Biochemist: A tryptophan on a strand of the target lies against the second helix of our 88-residue minibinder. The target is a putative restriction endonuclease domain-containing protein from Archangium, possibly just one domain of it.

The target sequence is: MGRGKRPATYEDIEALPTGWVGEIIDDELWAFPRPAAWHGRASTRLGMLLSGFDIGQGGPGGWWLLDEPELHFGRQVLVPDLAGWRRERAPGLLDRDEPFFELAPDWVCEVLSPSTAALDRGRKLDVYHQEGVSHAWLLNPRAHTLEVYRRGRKGWRLAARHGGEEVVRAEPFDAEPLELGLLWVTKSTPAPGP

The starting binder is: MTKEERKEELIEELEHTAGDLIDIDTNIAFFQEIMKPDPDADKMSEKEYKQRQALKGFAADMVDRLREFKEEALARRAELERELAALN

In silico complex, binder last:
């Protein structure tokens, strides 16, 4: 179901082609085909680097981390590239059979592409703030930047802007160093050695 | 902030805006391709054809939205270019 004179519904998402990710933001359907490889690589690498907060050996634990969870907040349907819940706040998060989550994450990350950046920075961040998400990351693998936002009472506060190949401690995962250089995928980036 | 530091910030912002415009145009072209007539329309079931036409309508909506984003990015670029010129 494409754009009409009526608010979008979940049925419109279900009608999208296989492999497309659909969102409903302020009653408007948004959808894009699969992202480019560099986008998917960055989100995957970030999940690997944060694994110690979920299951990774030797890490602090305490989180449920998911890729592309479908979040339902009333009529809003959002799919961040990555999201996390502190386990204490969501002890049974993974015990459910539903393909979506109604409990707002504590952390979300949007891996920016140029076509989605305005939506991510604007409307999506607004919805995450309204739902009580504590931290939001905007990761731009083309610009080699990470923006870390902390929830304030009236809006997001930029807690840090990182870039390049810095090794950083980024909230809320500041208990472990994050090597930003490992997130940037280019054809000239050497593959990890055997 | 120094004049030179602000100029460096503006140059970086302009590079990001240039990348944004390229991606927006790429996605516009992608959705415009979806809007073209289907070469296999005579082989589609009625259900498939109706779904395909709905997708074309959605693609047209996305082109309109992306064109609005493009206009905003162009306006931002022009603003950045004016600010940079004022520092020279």
């Amino acid at each position: 179901m494409g754009r009409g004179k009526r608010p979008a519904t979940y049925e419109d998402i279900e009608a999208l082609p296989t492999g497309w990710v659909g969102e409903i933001i302020d009653d408007e359907l948004w959808a894009f085909p699969r992202p480019a490889a560099w986008h998917g690589r960055a989100s995957t690498r970030l999940g690997m680097l944060l694994s110690g907060f979920d299951i990774g050996q030797g890490g602090p634990g305490g989180w449920w981390l998911l890729d592309e969870p479908e979040l339902h907040f009333g009529r809003q349907v959002l799919v961040p590239d990555l999201a996390g819940w502190r386990r204490e706040r969501a002890p049974g998060l993974l015990d459910r059979d539903e393909p979506f989550f109604e409990l707002a994450p504590d952390w979300v990350c949007e891996v920016l592409s140029p076509s989605t950046a305005a939506l991510d920075r604007g409307r999506k961040l607004d919805v995450y703030h309204q739902e009580g998400v504590s931290h939001a990351w905007l990761l731009n693998p083309r610009a080699h930047t990470l923006e870390v936002y902390r929830r304030g009472r009236k809006g997001w506060r930029l807690a840090a802007r990182h870039g390049g190949e810095e090794v950083v401690r980024a909230e809320p995962f500041d208990a472990e160093p994050l090597e930003l250089g490992l997130l940037w995928v280019t054809k000239s980036t050497p593959a990890p050695g055997p | 902030m120094t004049k030179e530091e602000r100029k460096e910030e503006l140059i970086e912002e302009l590079e990001h805006t240039a990348g944004d415009l390229i991606d927006i145009d790429t996605n516009i072209a992608f959705f415009q391709e979806i809007m073209k007539p289907d070469p296999d329309a005579d082989k589609m079931s009625e259900k498939e054809y109706k779904q395909r036409q709905a997708l074309k309508g959605f693609a047209a909506d996305m082109v309109d939205r992306l064109r609005e984003f493009k206009e905003e990015a162009l306006a931002r670029r022009a603003e950045l270019e004016r600010e940079l010129a004022a520092l020279n």

How do the two meet?

Structural biologist: That tryptophan is Trp30, and binder residues Met62, Arg65 and Phe69 gather around it. Both binder helices reach target Trp20, and the first also runs past the target loop bearing Pro114 and Ser115. Every structure here, and every gain, loss or tie, is a computational estimate rather than a measurement.

Biochemist: The first candidate is Met62Asp, in the second helix, where methionine rests against target Trp30 and Phe32. What happens?

Structural biologist: The change is computed to be strongly unfavorable, so the starting design remains the parent sequence. No reliable binding pose emerges. A short, charged side chain is probably a poor replacement for a flexible, nonpolar one between aromatic rings.

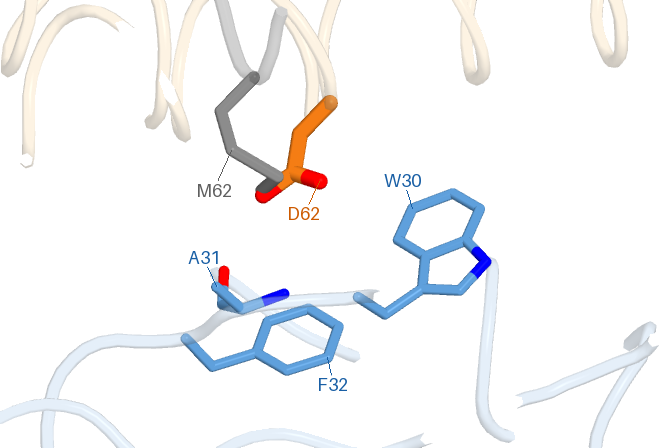
Met62Asp beside target Trp30, Ala31 and Phe32, with the old side chain gray, the new one orange and target residues blue. Dashes in these pictures mark polar contacts in a single prediction; the text goes by what most predictions agree on, which may be fewer bonds.

Biochemist: One turn along, binder Arg65 lies against target Trp30 and hydrogen bonds to the backbone of Leu29. What about Arg65Gln?

Structural biologist: It is expected to hurt badly and is dropped. Again the binder cannot be placed with confidence. Glutamine can donate hydrogen bonds, but it may lack the reach and nonpolar surface to cover the tryptophan.

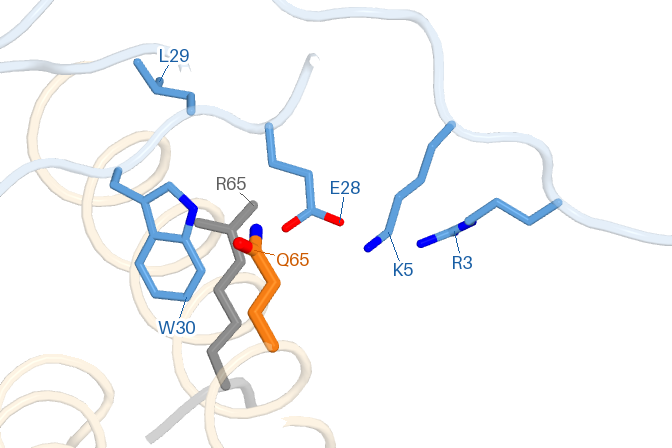
Arg65Gln with target Glu28, Leu29 and Trp30.

Biochemist: Phe58Leu replaces a second-helix ring that touches target Trp20, Leu29 and Ala31. How does it fare?

Structural biologist: This is computed to be favorable and becomes the parent sequence. Leucine keeps only the Leu29 contact in this model, and binder Asp23 loses its hydrogen bond to the backbone of target Ser115. A smaller hydrophobic group may fit more easily, though the contacts don't explain the gain.

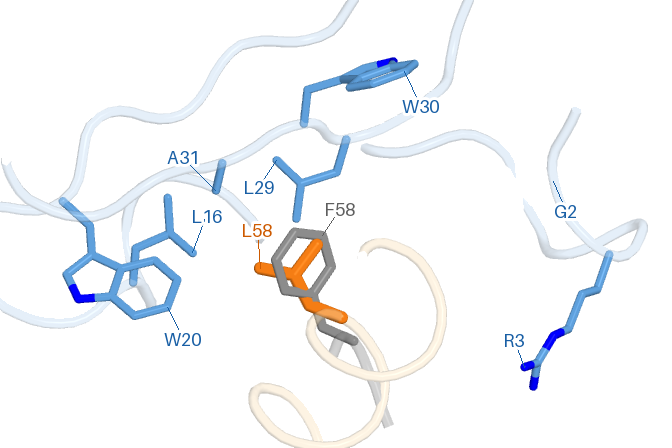
Phe58Leu among target Leu16, Trp20, Leu29 and Ala31.

Biochemist: In the same helix, Leu55 sits against target Pro17 and Trp20. What does Leu55Glu do?

Structural biologist: It is expected to help, and it carries forward. Glutamate keeps both neighbors and hydrogen bonds to Trp20, whose ring NH is a natural partner for a carboxylate. The binder also shifts. Its Asp23 now meets target Ala117 and forms a salt bridge with Arg121, its Thr26 replaces Asp20 and Asp23 against target Pro114, and its Asn27 loses a hydrogen bond to target Ser115. The benefit could come from the new bond, the new pose or both.

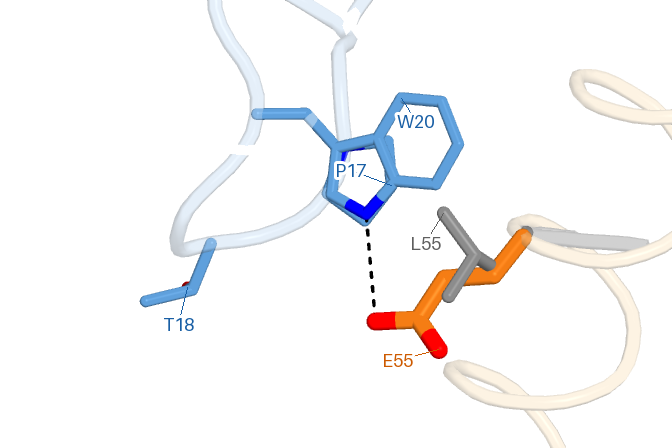
Leu55Glu with target Pro17, Thr18 and Trp20, the old binder laid onto the new pose.

Biochemist: Farther down the second helix, Phe69 now touches target Trp30, Ala118, Leu119 and Arg123. And Phe69Leu?

Structural biologist: The computed effect is about neutral, so phenylalanine stays. Leucine holds on to Trp30 and Arg123, while binder Ile24 and Ile34 reach target Ala118 and Pro33, and binder Arg65 regains its backbone bond to target Leu29. These additions may offset the missing ring.

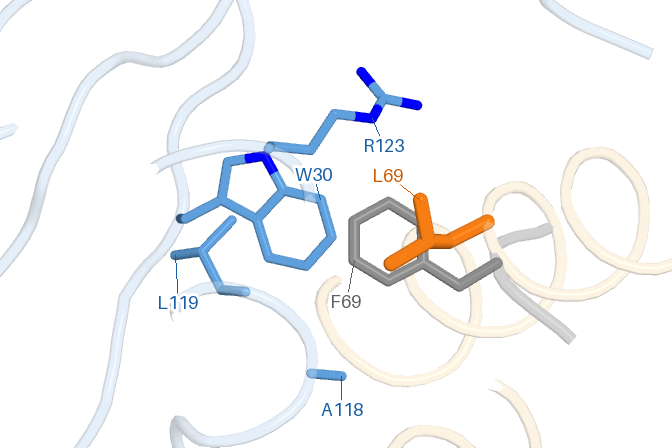
Phe69Leu near target Trp30, Ala118, Leu119 and Arg123.

Biochemist: Asp23Glu lengthens the first-helix acid that contacts target Ala117 and pairs with Arg121. Does length matter?

Structural biologist: It is expected to make little difference, and the parent sequence stands. Glutamate preserves the Ala117 contact and the salt bridge, and also lies along Arg121. Either acid seems able to reach this flexible partner.

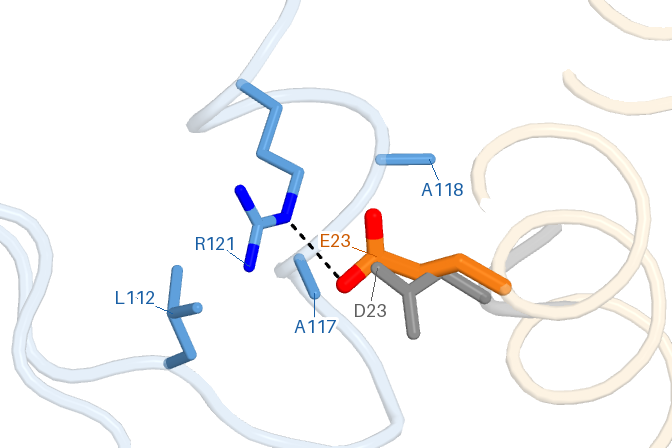
Asp23Glu with target Ala117, Ala118 and Arg121.

Biochemist: Glu72Asp shortens a second-helix acid that forms a salt bridge with target Arg123. What follows?

Structural biologist: This candidate is computed to be roughly neutral and is not kept. Aspartate only grazes Arg123. Either the bridge contributes little, or gains elsewhere, including the bond from binder Arg65 to the target backbone, make up for it.

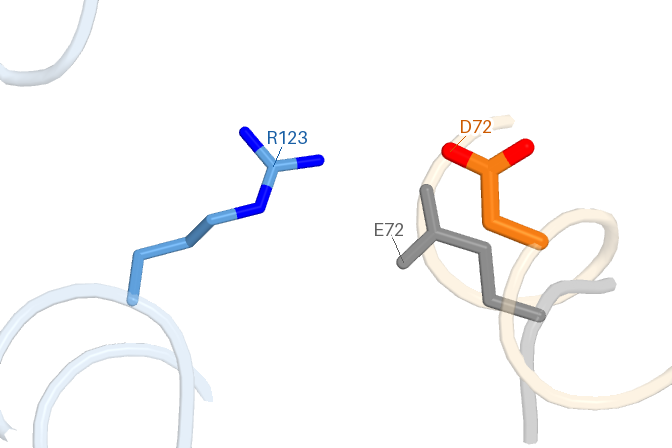
Glu72Asp opposite target Arg123.

Biochemist: Binder Leu66, also in the second helix, leans on target Trp30. How about Leu66Lys?

Structural biologist: Lysine is expected to hurt a great deal, so leucine remains. The new side chain still touches Trp30, but binder Glu55 loses its hydrogen bond to target Trp20. Placing a charge in this nonpolar cluster probably carries a desolvation cost and may disturb the wider fit.

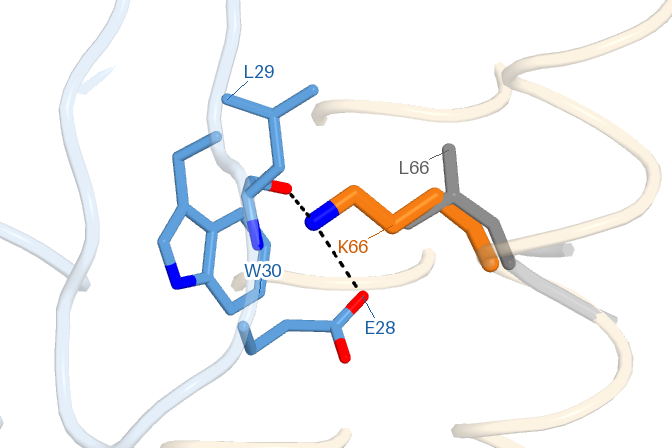
Leu66Lys with target Glu28, Leu29 and Trp30, the old binder superimposed on the new pose.

Biochemist: In the parent sequence, Arg65 covers target Trp30 and makes a salt bridge with Glu28. What is the prediction for Arg65Met?

Structural biologist: It is computed to be about even, and arginine is retained. Methionine cannot form the bridge, yet it lies against both Glu28 and Trp30. Set beside the glutamine result, from an earlier parent sequence, this suggests that a long stretch of nonpolar side chain matters more than charge.

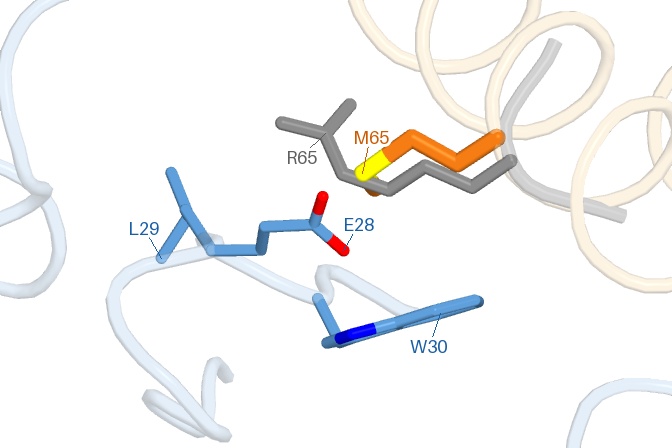
Arg65Met alongside target Glu28, Leu29 and Trp30.

Biochemist: Binder Met62 currently contacts target Trp30 and Ala31. What comes of Met62Tyr?

Structural biologist: That change is computed to be highly unfavorable and is discarded. Tyrosine keeps those neighbors, adds target Phe32 and hydrogen bonds to the Ser115 backbone, but binder Leu66 comes away from Trp30. The rigid ring may crowd a space that methionine fills comfortably. Extra contacts need not mean a better fit.

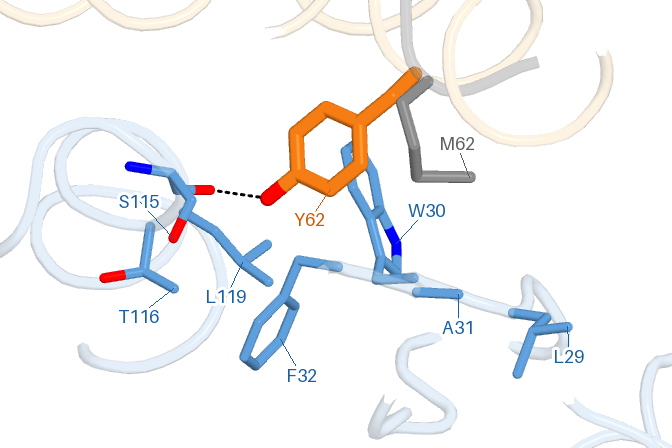
Met62Tyr among target Trp30, Ala31, Phe32 and Ser115.

Biochemist: And Leu66Tyr, in place of the leucine on target Trp30?

Structural biologist: It is expected neither to help nor to hurt, leaving the parent sequence as it is. Tyrosine touches target Trp30 and Phe32 and bonds to the Ser115 backbone, while binder Asp23 loses its bridge to target Arg121. Gains and losses may cancel, and this position apparently accepts bulk more readily than a positive charge.

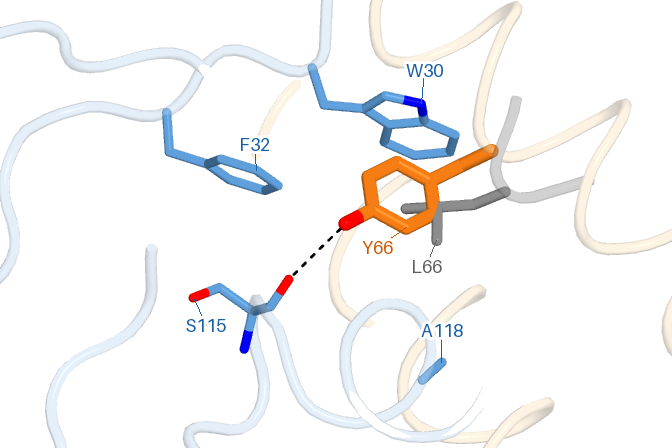
Leu66Tyr with target Trp30, Phe32, Ser115 and Ala118.

Biochemist: Gly19Gln/Asp20Tyr alters two neighbors in the first helix. The glycine has no consistent partner, and the aspartate just brushes target Arg121. How does the pair do?

Structural biologist: Together they are computed to be favorable, and both enter the parent sequence. Gln19 rests on target Arg121, and Tyr20 spreads across Ala118, Arg121 and Gly122. Binder His16 also meets Arg121, and binder Glu12 and Asn27 gain hydrogen bonds to the target backbone at Leu158 and Ser115. Better coverage of the target helix could contribute, as could a steadier binder helix without glycine, but this candidate cannot separate the two changes.

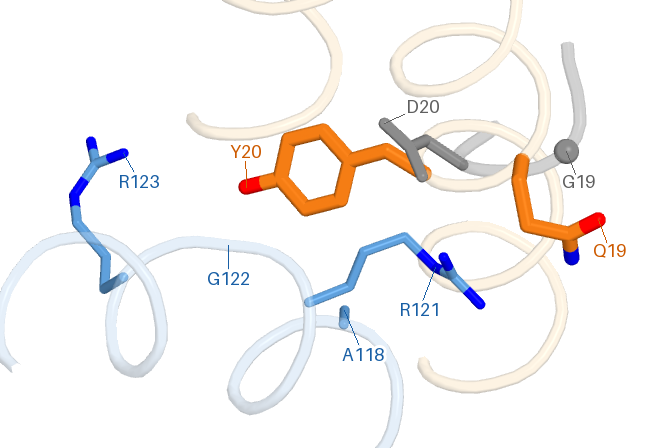
Gly19Gln/Asp20Tyr facing target Ala118, Arg121, Gly122 and Arg123.

Biochemist: Asn27, in the first helix, hydrogen bonds to the target backbone at Pro114, Ser115 and Ala118, and nestles against the latter two. What does Asn27Ala give?

Structural biologist: Alanine is expected to help and is adopted. It touches only Ser115, which binder Phe31 now reaches too, while a few contacts elsewhere lapse. Perhaps asparagine's bonds do not repay the cost of burying its amide, whereas alanine is small and favors a helix.

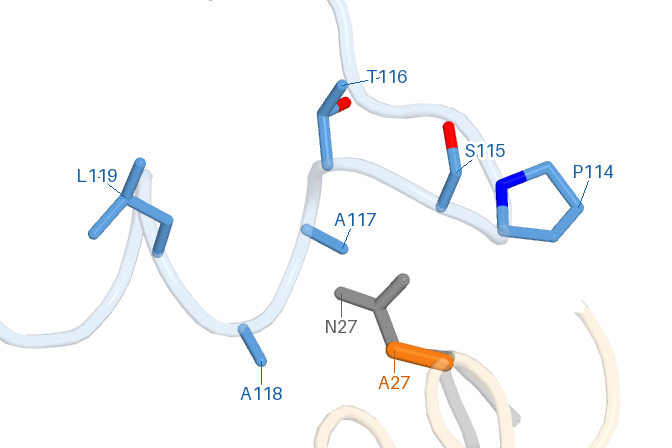
Asn27Ala against the target stretch from Pro114 to Leu119.

Biochemist: Tyr20Gln/Phe69Leu replaces one ring lying on target Ala118, Arg121 and Gly122, and another on Trp30, Leu119 and Arg123. What is the result?

Structural biologist: The combination is computed to be essentially neutral, and neither change is kept. Gln20 only skims the tyrosine's partners, and Leu69 touches target Ala118 and Arg123. New contacts may compensate: binder Glu9 forms a salt bridge with target Arg157, and binder His16 hydrogen bonds to target Tyr149.

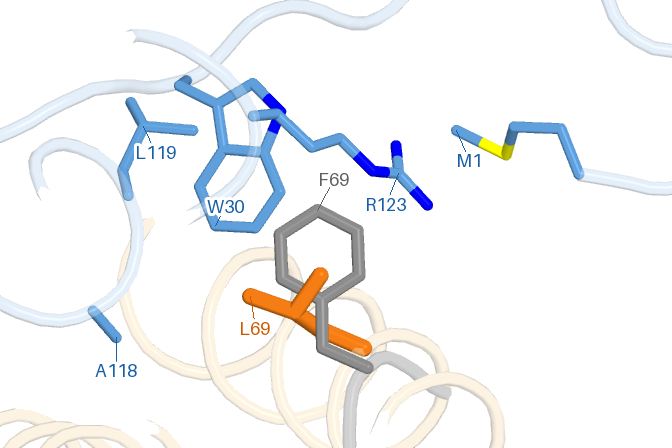
The Phe69Leu change with target Trp30, Ala118, Leu119 and Arg123.

Biochemist: What about Tyr20Asp alone, at that same spot over target Ala118, Arg121 and Gly122?

Structural biologist: It is expected to hurt, so tyrosine stays. Aspartate scarcely reaches Arg121, and binder Glu12 loses its hold on target Arg157 and Leu158. This supports a role for tyrosine in the earlier paired gain. Since glutamine is tolerated alongside Phe69Leu, the trouble may be aspartate's shortness, charge or weak helix preference more than the absent ring.

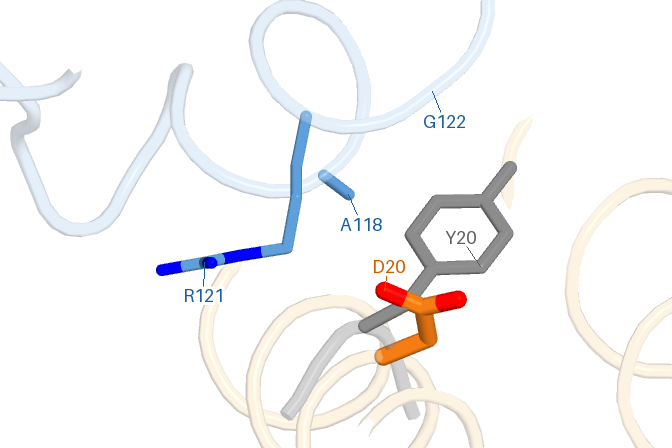
Tyr20Asp beside target Ala118, Arg121 and Gly122.

Biochemist: And Phe69Leu by itself in this parent sequence, where the ring contacts target Trp30, Leu119 and Arg123?

Structural biologist: No real difference is expected, and Phe69 remains. Leucine keeps Trp30 and Arg123 but gives up Leu119, while binder Glu72 gains a salt bridge with Arg123. A medium-sized hydrophobic side chain appears sufficient here.

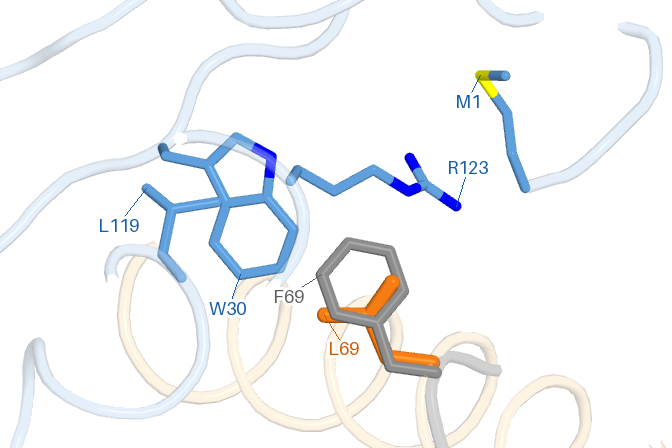
Phe69Leu next to target Trp30, Leu119 and Arg123.

Biochemist: Which design comes out best overall?

Structural biologist: The one carrying Gly19Gln/Asp20Tyr/Asn27Ala/Leu55Glu/Phe58Leu. It is computed to be far more favorable than the start, and its interface is predicted with confidence.

Its sequence is: MTKEERKEELIEELEHTAQYLIDIDTAIAFFQEIMKPDPDADKMSEKEYKQRQAEKGLAADMVDRLREFKEEALARRAELERELAALN

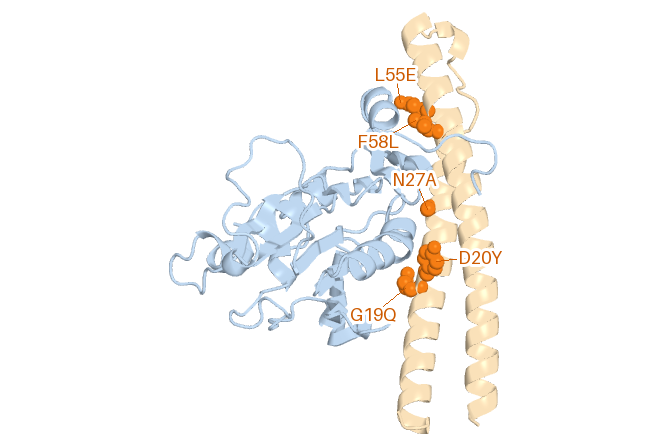
The whole final complex, with the target pale blue, the binder pale orange and side chains that differ from the start as orange spheres.

Biochemist: So what does this target want from a binder?

Structural biologist: The predictions favor nonpolar cover for target Trp30: a flexible methionine at binder position 62, a long arginine or methionine at 65, leucine or tyrosine at 66, and phenylalanine or leucine at 69. Around target Trp20, where binder Phe31 and Ile34 also sit, they prefer leucine at 58 and a hydrogen-bonding glutamate at 55.

Along the first helix, they favor a small alanine at 27 against target Ser115, either acid at 23 facing Arg121, and glutamine at 19 together with tyrosine at 20 over the target helix. They argue against aspartate at 20, and most strongly against aspartate or tyrosine at 62, glutamine at 65 and lysine at 66, the latter three positions all bordering target Trp30.